The starting design is an antibody Fv directed at an Actinomycetes protein of the polyketide cyclase / dehydrase and lipid transport family.

Target: MPLVVRTISLPVPAARAWDLIGDFAAVDRWMPGIDRLELRGGPPGTPEVERVVHSGGMEFVERLVAVDDAAMRMVYSMPDPPFPIAGHQATLAVTADPGGGCTVSWSARFEADDGVVEAVDEQMGTGAFQVGLDALAKWFDRAGRTS

Starting design: VH: QVQLVQSGAEVKKPGSSVKVSCKASGGTLYFPILGWVRQAPGQGLEWVGSVFTVFQTANYARKFQGRVTITADKSSNIAYMELTSLRFEDTAVYYCARHTSDDDVDEGVRTRDFKAVWGQGTTVTVSS VL: QSALTQPPSASGSPGQSVTISCTGTYNNVRDRNYVSWYQQHAGKVPKLMIFEDSFRPSGVPDRFSGSKSGNTASLTVSGLQAEDEADYYCSSSKGKTNTKVFGGGTKLTVL

This is the structural model for those sequences.
């Protein structure tokens, strides 16, 4: 089963990173490339709520599977992806580092034909996960300078 | 800033083919949908098709199915629209277009700037 | 196949408001179909004025507004100015595939 993973180290406590990224319903606050975000289904932050992410003229529907604020981890899926994949689940997680910073991990598992896996890594890994994680590094570097 | 630069004007005979190019500069074709739109003289805008560049998957308007192929070469940042079996009514200006978001994080504040970018157009004339 | 219907022309005096409609057939405007509006001056490439039914790109004045109700989208131009004289096109796109259809266009005249 293919796995796409990107990680980044941040110079802030894990809880501070999670305060920004742990809100499923507010991903457009920090993630670049989102033209518009809308919610449907249940209350924000509850399982089965869906976020409709509008980006680059496309619509990406993502459904919250689980969120654990104590573990600083969320799991979401794409029930009807615009890619040739199935069984998609993504995880966004923050882990405290021994030195006082944190590591953010953004990953997805899915089913796809072998010839598609590299294109999915480019789309999700390079084009979304890495872009978002790099934006977080910039966010916490610049925010630290304003205090 | 992303700019889209298209190939030059073409004069073609009925039954032949045309291949129009669209090159991105100041950015990449990576990740976005690239669309093709045409406009015949004195007429409105008409969608020809779009390509999801990372997956090389394209969707076409029904009237062009079987005659149009839209592709993108990520490494060169060039997209192509090829239209075959040309007819007099295919005389038009052909545009490539995409959306972009310029996002930035500055001093802990995210800003974003949505724009659409059009190529300059390529005039294709079908005449005998 | 299904098209978007726009009035062929519209007009108003400077300072007034004009609304241009874009009506689909079946449900090609509502549901998970998203409307954009384009302005085209004579001899120029089209310019995006509204995307996703009601959002303005950077640099588009707030006197341009979009709305959608049922299977009809509307572009409203308030505080009409001479430079607003142009052709206006709506389009509808499917959110999942980005497949599109355009309306026939509306020539807006400022009197």
């Amino acid at each position: 089963m293919p796995l796409v993973v990107r990680t980044i180290s941040l110079p802030v406590p894990a809880a501070r990173a999670w305060d920004l990224i742990g809100d499923f319903a507010a991903v457009d606050r920090w993630m670049p490339g989102i033209d518009r975000l809308e919610l449907r289904g249940g209350p924000p932050g509850t399982p089965e709520v869906e976020r409709v992410v509008h980006s680059g003229g496309m619509e990406f529907v993502e459904r919250l599977v689980a969120v654990d604020d104590a573990a600083m981890r969320m799991v979401y899926s794409m029930p009807d992806p615009p890619f040739p994949i199935a069984g998609h689940q993504a995880t966004l997680a923050v882990t405290a580092d021994p030195g006082g910073g944190c590591t953010v991990s953004w990953s997805a598992r899915f089913e796809a034909d072998d010839g598609v896996v590299e294109a999915v890594d480019e789309q999700m890994g390079t084009g979304a996960f890495q872009v978002g994680l790099d934006a977080l590094a910039k966010w916490f570097d610049r925010a630290g300078r304003t205090s | 800033q992303v700019q889209l630069v298209q190939s030059g004007a073409e004069v073609k005979k009925p039954g032949s083919s045309v291949k129009v190019s669209c090159k991105a500069s100041g950015g990449t074709l990576y990740f976005p949908i690239l669309g093709w739109v045409r406009q015949a003289p004195g007429q409105g805008l008409e969608w020809v098709g779009s390509v999801f560049t990372v997956f090389q998957t394209a969707n076409y308007a029904r009237k062009f199915q079987g005659r149009v192929t839209i592709t993108a070469d990520k490494s060169s940042n060039i997209a192509y629209m090829e239209l075959t079996s040309l007819r007099f009514e295919d005389t038009a200006v052909y545009y490539c277009a995409r959306h972009t978001s310029d996002d930035d994080v500055d001093e802990g504040v995210r800003t974003r700037d949505f724009k659409a970018v059009w190529g300059q157009g390529t005039t294709v004339t079908v005449s005998s | 196949q299904s098209a978007l219907t726009q009035p062929p022309s519209a007009s108003g005096s400077p300072g007034q408001s004009v609304t241009i409609s874009c009506t689909g057939t079946y449900n090609n405007v509502r549901d998970r179909n998203y409307v954009s509006w384009y302005q085209q001056h004579a001899g120029k490439v089209p310019k995006l004025m509204i995307f996703e039914d009601s959002f303005r790109p950077s640099g588009v004045p707030d006197r341009f507004s979009g709305s959608k109700s049922g299977n009809t989208a509307s572009l409203t131009v308030s505080g009409l100015q001479a430079e607003d004289e142009a052709d206006y096109y709506c389009s509808s796109s499917k959110g999942k595939t980005n497949t599109k259809v355009f309306g026939g266009g509306t020539k807006l005249t400022v009197l």

Numbering is sequential along each chain, and binder residues are marked heavy or light. All structures and binding outcomes here are computed, not measured.

Heavy F52, V54 and F55 in CDR-H2 cover a largely nonpolar patch around target M58, F83 and the helix bearing Q123. CDR-H3 follows target D28 to D35 and reaches K138. The light chain meets the strands carrying target R36, H54 and E59. This design is the first running best.

## Light G95→K

The mutation light G95→K is made in CDR-L3, and predicted binding declines. The glycine shares a backbone hydrogen bond with target E59. The mutant cannot be placed reliably, so crowding by the new side chain is only a possible explanation.

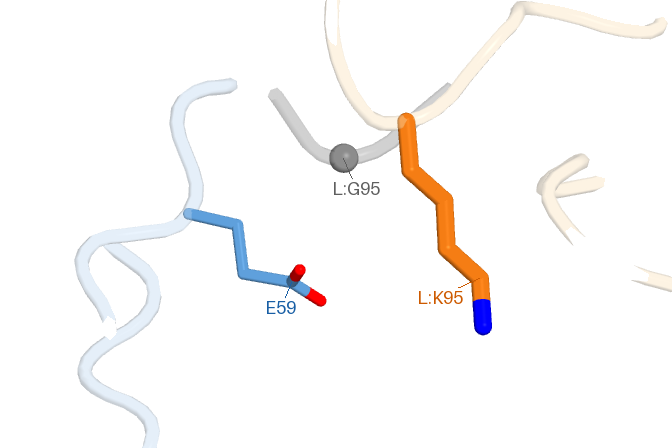
Light G95→K near target E59, with the old residue gray, the new side chain orange and the target's residues blue. Each close-up shows one of several predicted models, with close polar atoms joined by dashes; the text follows the consensus of the predictions, so the two can differ.

## Heavy F31→S

Heavy F31→S is assessed and is predicted to bind less strongly than the running best. This CDR-H1 ring rests against target Q123. Serine presumably covers less of that surface, though the mutant's pose is too uncertain to tell.

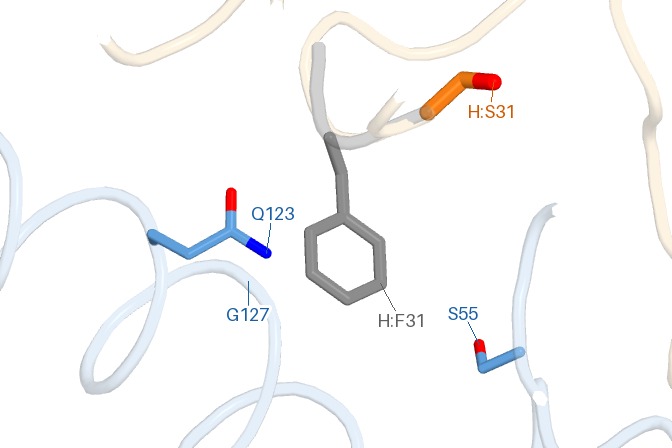
Heavy F31→S with target S55, Q123 and G127.

## Light Y34→F

Light Y34→F is evaluated. Predicted verdict: loss. The CDR-L1 tyrosine lies against target H54 and hydrogen-bonds to E59. No dependable pose emerges, but phenylalanine lacks only the hydroxyl, which suggests that the hydrogen bond matters.

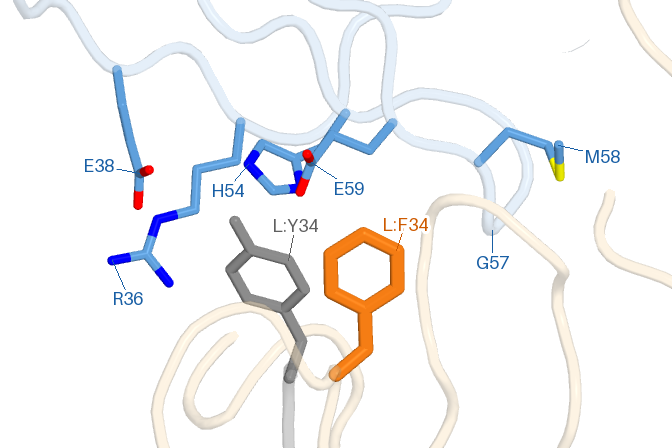
Light Y34→F with target R36, H54, E59 and their neighbours.

## Heavy D104→N

Set against the running best, heavy D104→N is about equal in predicted binding. In CDR-H3, a salt bridge to target K138 becomes a hydrogen bond, while heavy Y30 loses contact with target T126. A neutral partner apparently serves the lysine about as well. The starting design stays.

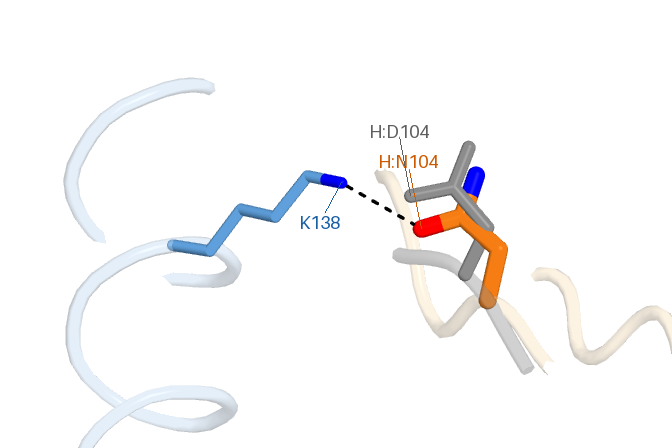
Heavy D104→N with target K138.

## Light G95→R

Light G95→R is introduced, and the computed outcome is a decline. As with lysine, no reliable pose shows what becomes of the backbone bond to target E59. This close approach may leave no room for a long side chain, even one opposite in charge to the glutamate.

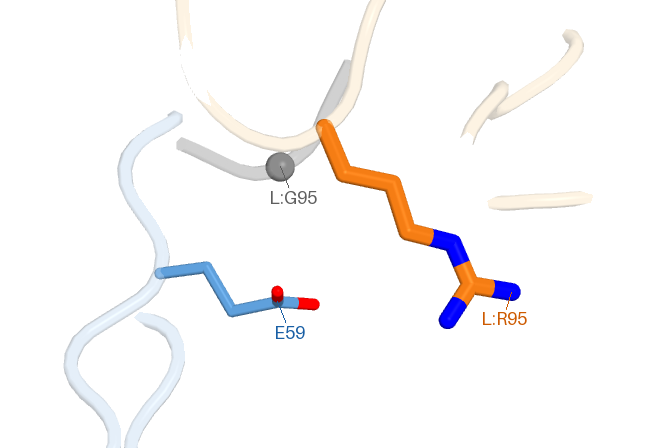
Light G95→R with target E59.

## Heavy D104→E

Heavy D104→E is predicted to bind more strongly than the running best. The salt bridge moves from target K138 to R142, and light K96 loses its packing against target D80. Glutamate keeps the charge and adds reach, which may ease access to this helix's basic residues. The mutation is carried forward.

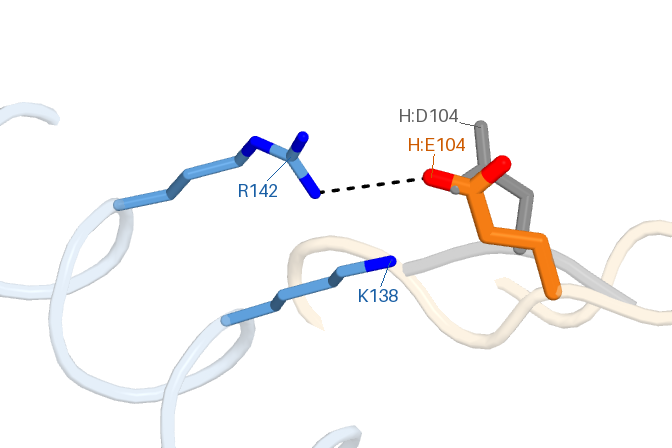
Heavy D104→E with target K138 and R142.

## Light F51→G

Light F51→G is evaluated. Computed verdict: loss. This framework ring only grazes target D35, and the mutant's placement is unresolved. So light a contact explains little, and the ring may instead support neighbouring binder loops.

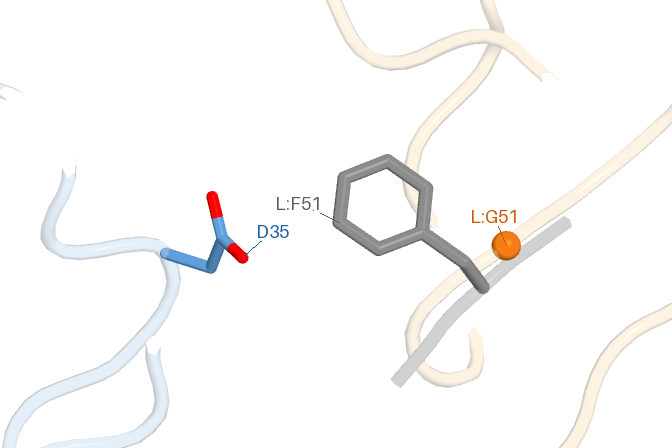
Light F51→G with target D35.

## Light Y34→K

Against the running best, light Y34→K is far inferior in predicted binding. Lysine could in principle pair with target E59, but no trustworthy pose is found. A flexible, charged chain seems a poor substitute for a ring that lies on target H54 while presenting a hydroxyl to E59.

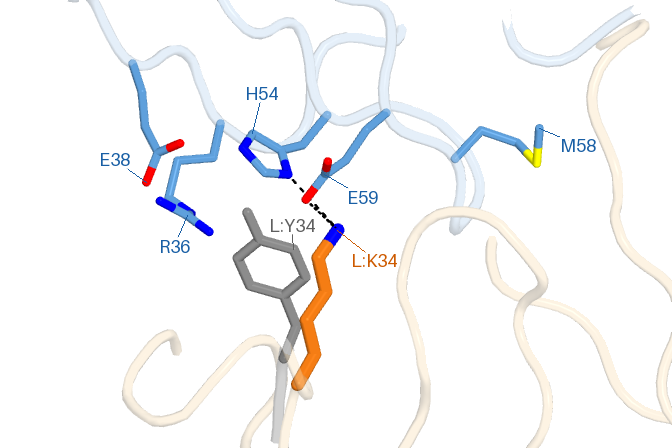
Light Y34→K with target R36, E38, H54, M58 and E59.

## Heavy F52→Y

The mutation heavy F52→Y is made, and predicted binding improves. The ring keeps its contacts with target M58, F83 and Q123 and adds a hydrogen bond to Q123. Light K96 also settles back against target D80. The gain plausibly comes from adding a polar bond without sacrificing packing. It joins heavy D104→E in the running best.

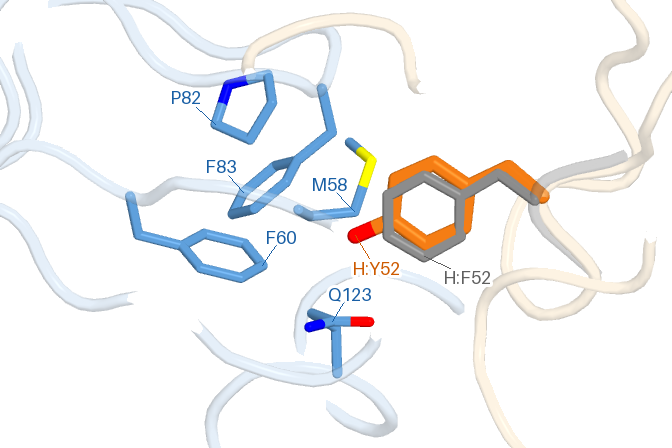
Heavy F52→Y with target M58, F83, Q123 and their neighbours.

## Heavy D103→N

Heavy D103→N is assessed and is expected to bind more strongly than the running best. The CDR-H3 aspartate touches target P32 and hydrogen-bonds to the G33 backbone. Asparagine sits against target G33 and bonds to the G33 and I34 backbone and to D35. Nearby, heavy S101 gains contacts with target G33 and G56, and heavy V105 with target W30.

An amide can donate hydrogen bonds and avoids repelling target D35, which probably lets the loop seat better. This mutation is kept too.

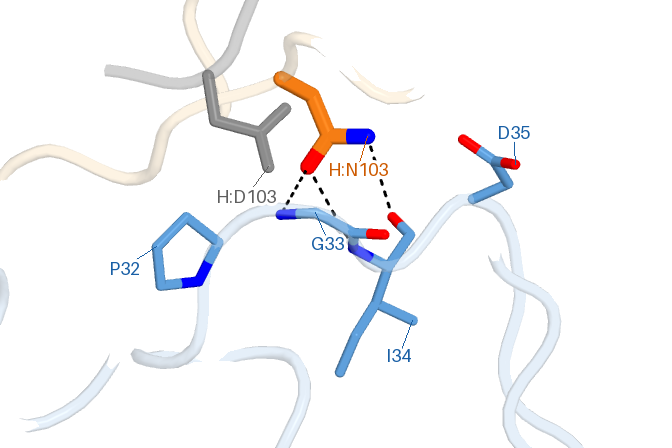
Heavy D103→N with target P32, G33, I34 and D35.

## Heavy V105→P

Heavy V105→P is evaluated. Predicted verdict: loss. Valine rests on target W30, whereas proline touches R29, W30, M31 and P32. The wider contact does not explain the decline, though proline may constrain CDR-H3 unfavorably.

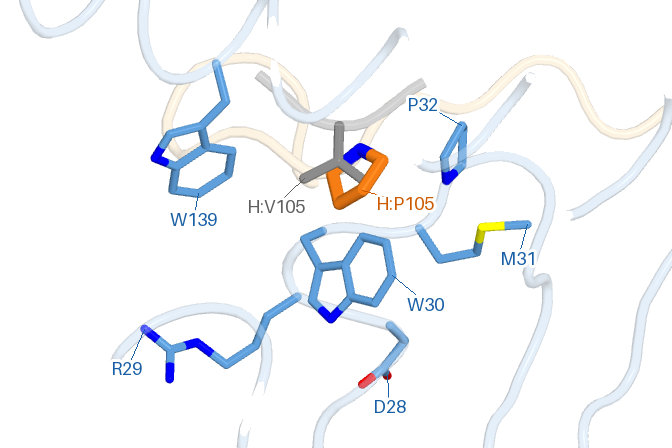
Heavy V105→P with target D28 through P32 and W139.

## Heavy Y30→F

Compared with the running best, heavy Y30→F has inferior modelled binding. By now this CDR-H1 tyrosine has no persistent target contact, and phenylalanine merely brushes target E122. The contacts leave the result unexplained.

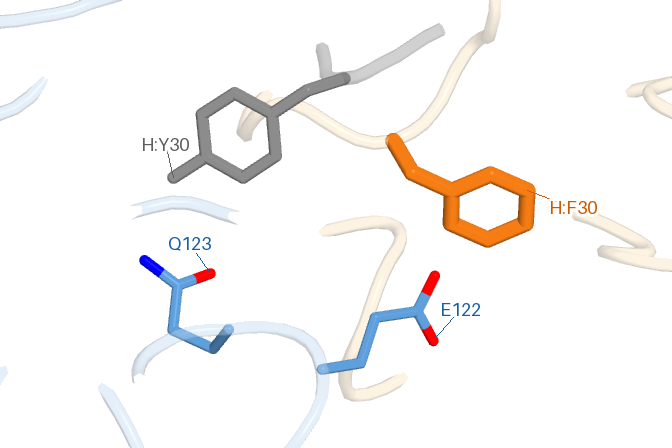
Heavy Y30→F with target E122 and Q123.

## Heavy R110→A

Heavy R110→A is introduced, and predicted binding falls. Arginine hydrogen-bonds to the target D28 backbone, while alanine scarcely reaches R29. Heavy N103 loses its backbone-to-backbone bond with target G33 and its bond to D35, and heavy S101 loses its bond to target G56. New packing, of heavy Y30 on target G127 and heavy N103 on target P32, does not appear to compensate. The arginine may anchor CDR-H3.

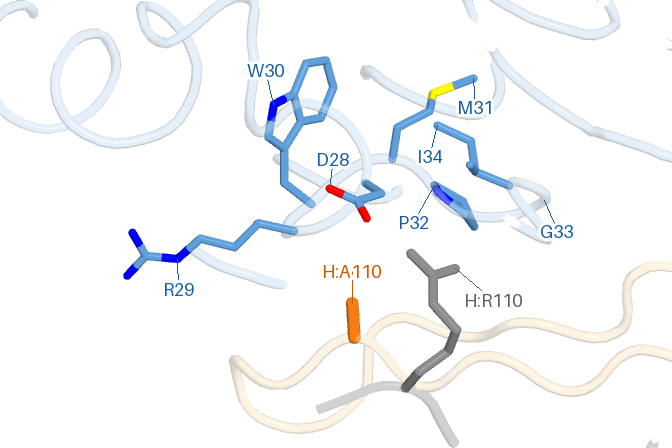
Heavy R110→A with target D28 through I34.

## Light Y34→A

Light Y34→A is predicted to bind less strongly than the running best. Alanine gives up target H54 and E59 and only skims R36. Light E52 loses its hydrogen bond to target H54, light F55 leaves target R36, and heavy V54 leaves target E122, although heavy F114 gains target G56. The tyrosine seems to support surrounding contacts as well as its own.

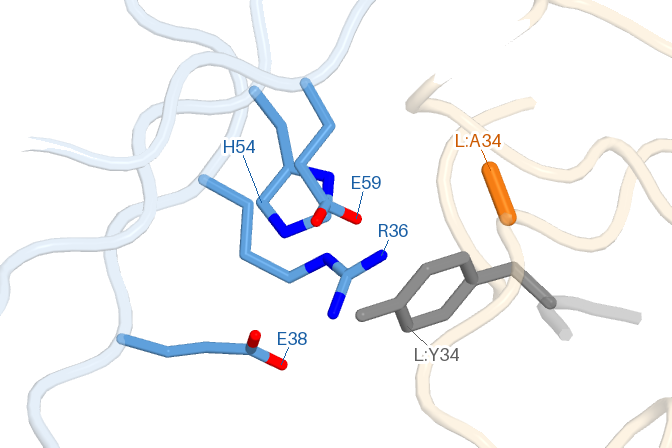
Light Y34→A with target R36, E38, H54 and E59.

## Heavy G108→N

Heavy G108→N is evaluated. Computed verdict: loss. Glycine lightly touches target W139, and asparagine finds no lasting partner. Heavy N103 also loses its hydrogen bonds to target G33 and D35, suggesting that glycine permits the CDR-H3 shape those bonds need.

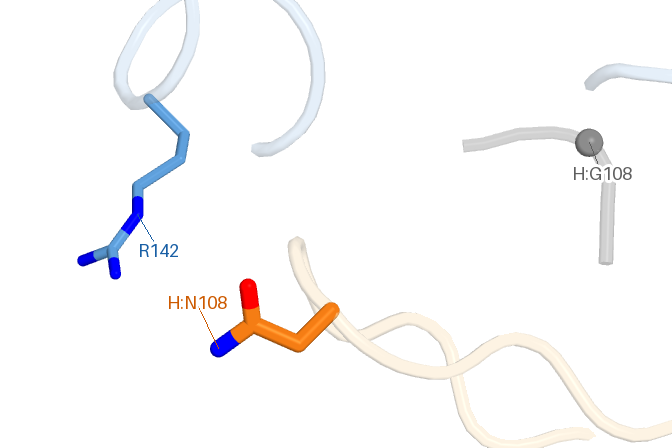
Heavy G108→N near target R142, with the old binder overlaid on the new pose.

## Light F55→Y

Set against the running best, light F55→Y is essentially indistinguishable in predicted binding. Either CDR-L2 ring lies against target R36, and the hydroxyl finds no bond to the target. Light F51 gains packing on target D35 without evident benefit. The mutation is not kept.

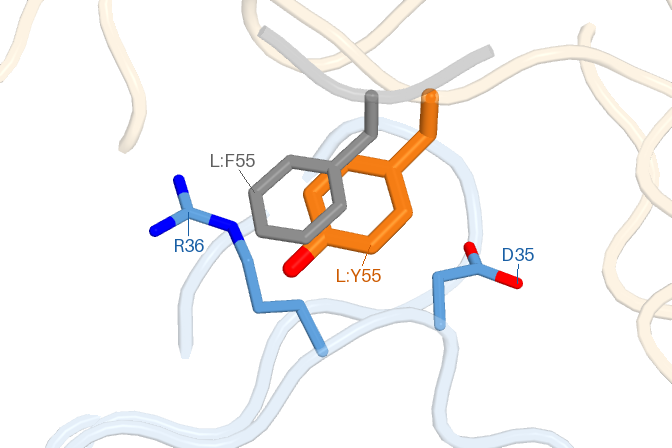
Light F55→Y with target D35 and R36.

## Heavy N103→I

The mutation heavy N103→I is made, and the predicted outcome is a decline. Isoleucine rests on target P32 but forfeits the hydrogen bonds to G33, I34 and D35, and heavy S101 loses its bond to target G56. Nonpolar bulk appears ill suited to this stretch of exposed backbone.

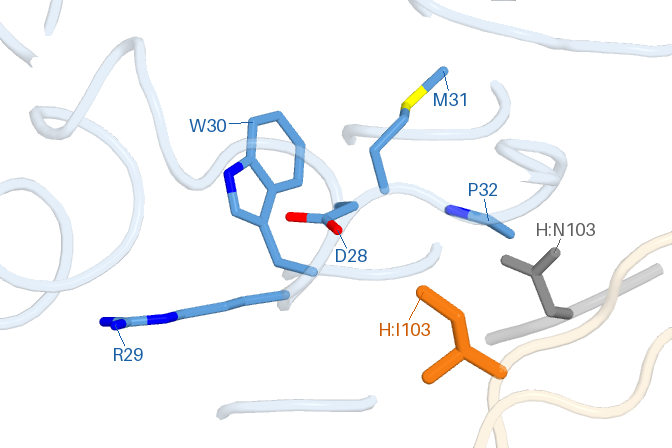
Heavy N103→I near target D28 through P32, with the old binder overlaid on the new pose.

## The overall best

The best design carries heavy F52→Y, D103→N and D104→E. Its predicted binding is far better than the starting design's, and its interface is modelled with moderate confidence. In this model heavy E104 pairs with target K138 and heavy D106 with target R142, so the glutamate's partner is not fixed.

Final design: VH: QVQLVQSGAEVKKPGSSVKVSCKASGGTLYFPILGWVRQAPGQGLEWVGSVYTVFQTANYARKFQGRVTITADKSSNIAYMELTSLRFEDTAVYYCARHTSDNEVDEGVRTRDFKAVWGQGTTVTVSS VL: QSALTQPPSASGSPGQSVTISCTGTYNNVRDRNYVSWYQQHAGKVPKLMIFEDSFRPSGVPDRFSGSKSGNTASLTVSGLQAEDEADYYCSSSKGKTNTKVFGGGTKLTVL

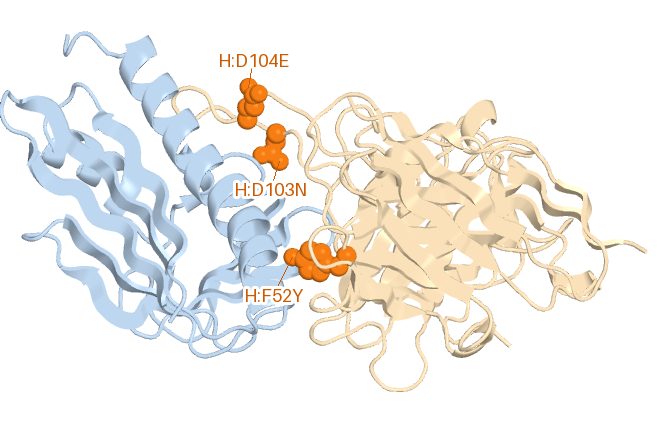
The whole final complex, with the target pale blue, the binder pale orange and the side chains that differ from the start as orange spheres.

## What this target wants

The predictions favor aromatic cover around target M58, F83 and Q123, with tyrosine at heavy 52 adding a hydrogen bond. Heavy V54 and F55 share that patch but are untested. Along target G33 to D35, they favor a neutral amide at heavy 103 over an acid or a nonpolar branch, apparently supported by heavy G108 and R110. Near target K138 and R142, glutamate does best of the residues tried at heavy 104.

On the light chain, they favor both the ring and the hydroxyl of Y34 facing target H54 and E59, glycine at light 95 beside the target backbone, and either phenylalanine or tyrosine at light 55 against target R36. They argue against long basic side chains at light 95, proline at heavy 105, removing the rings of heavy F31 or light F51, dropping the hydroxyl of heavy Y30 and, most sharply, lysine at light 34.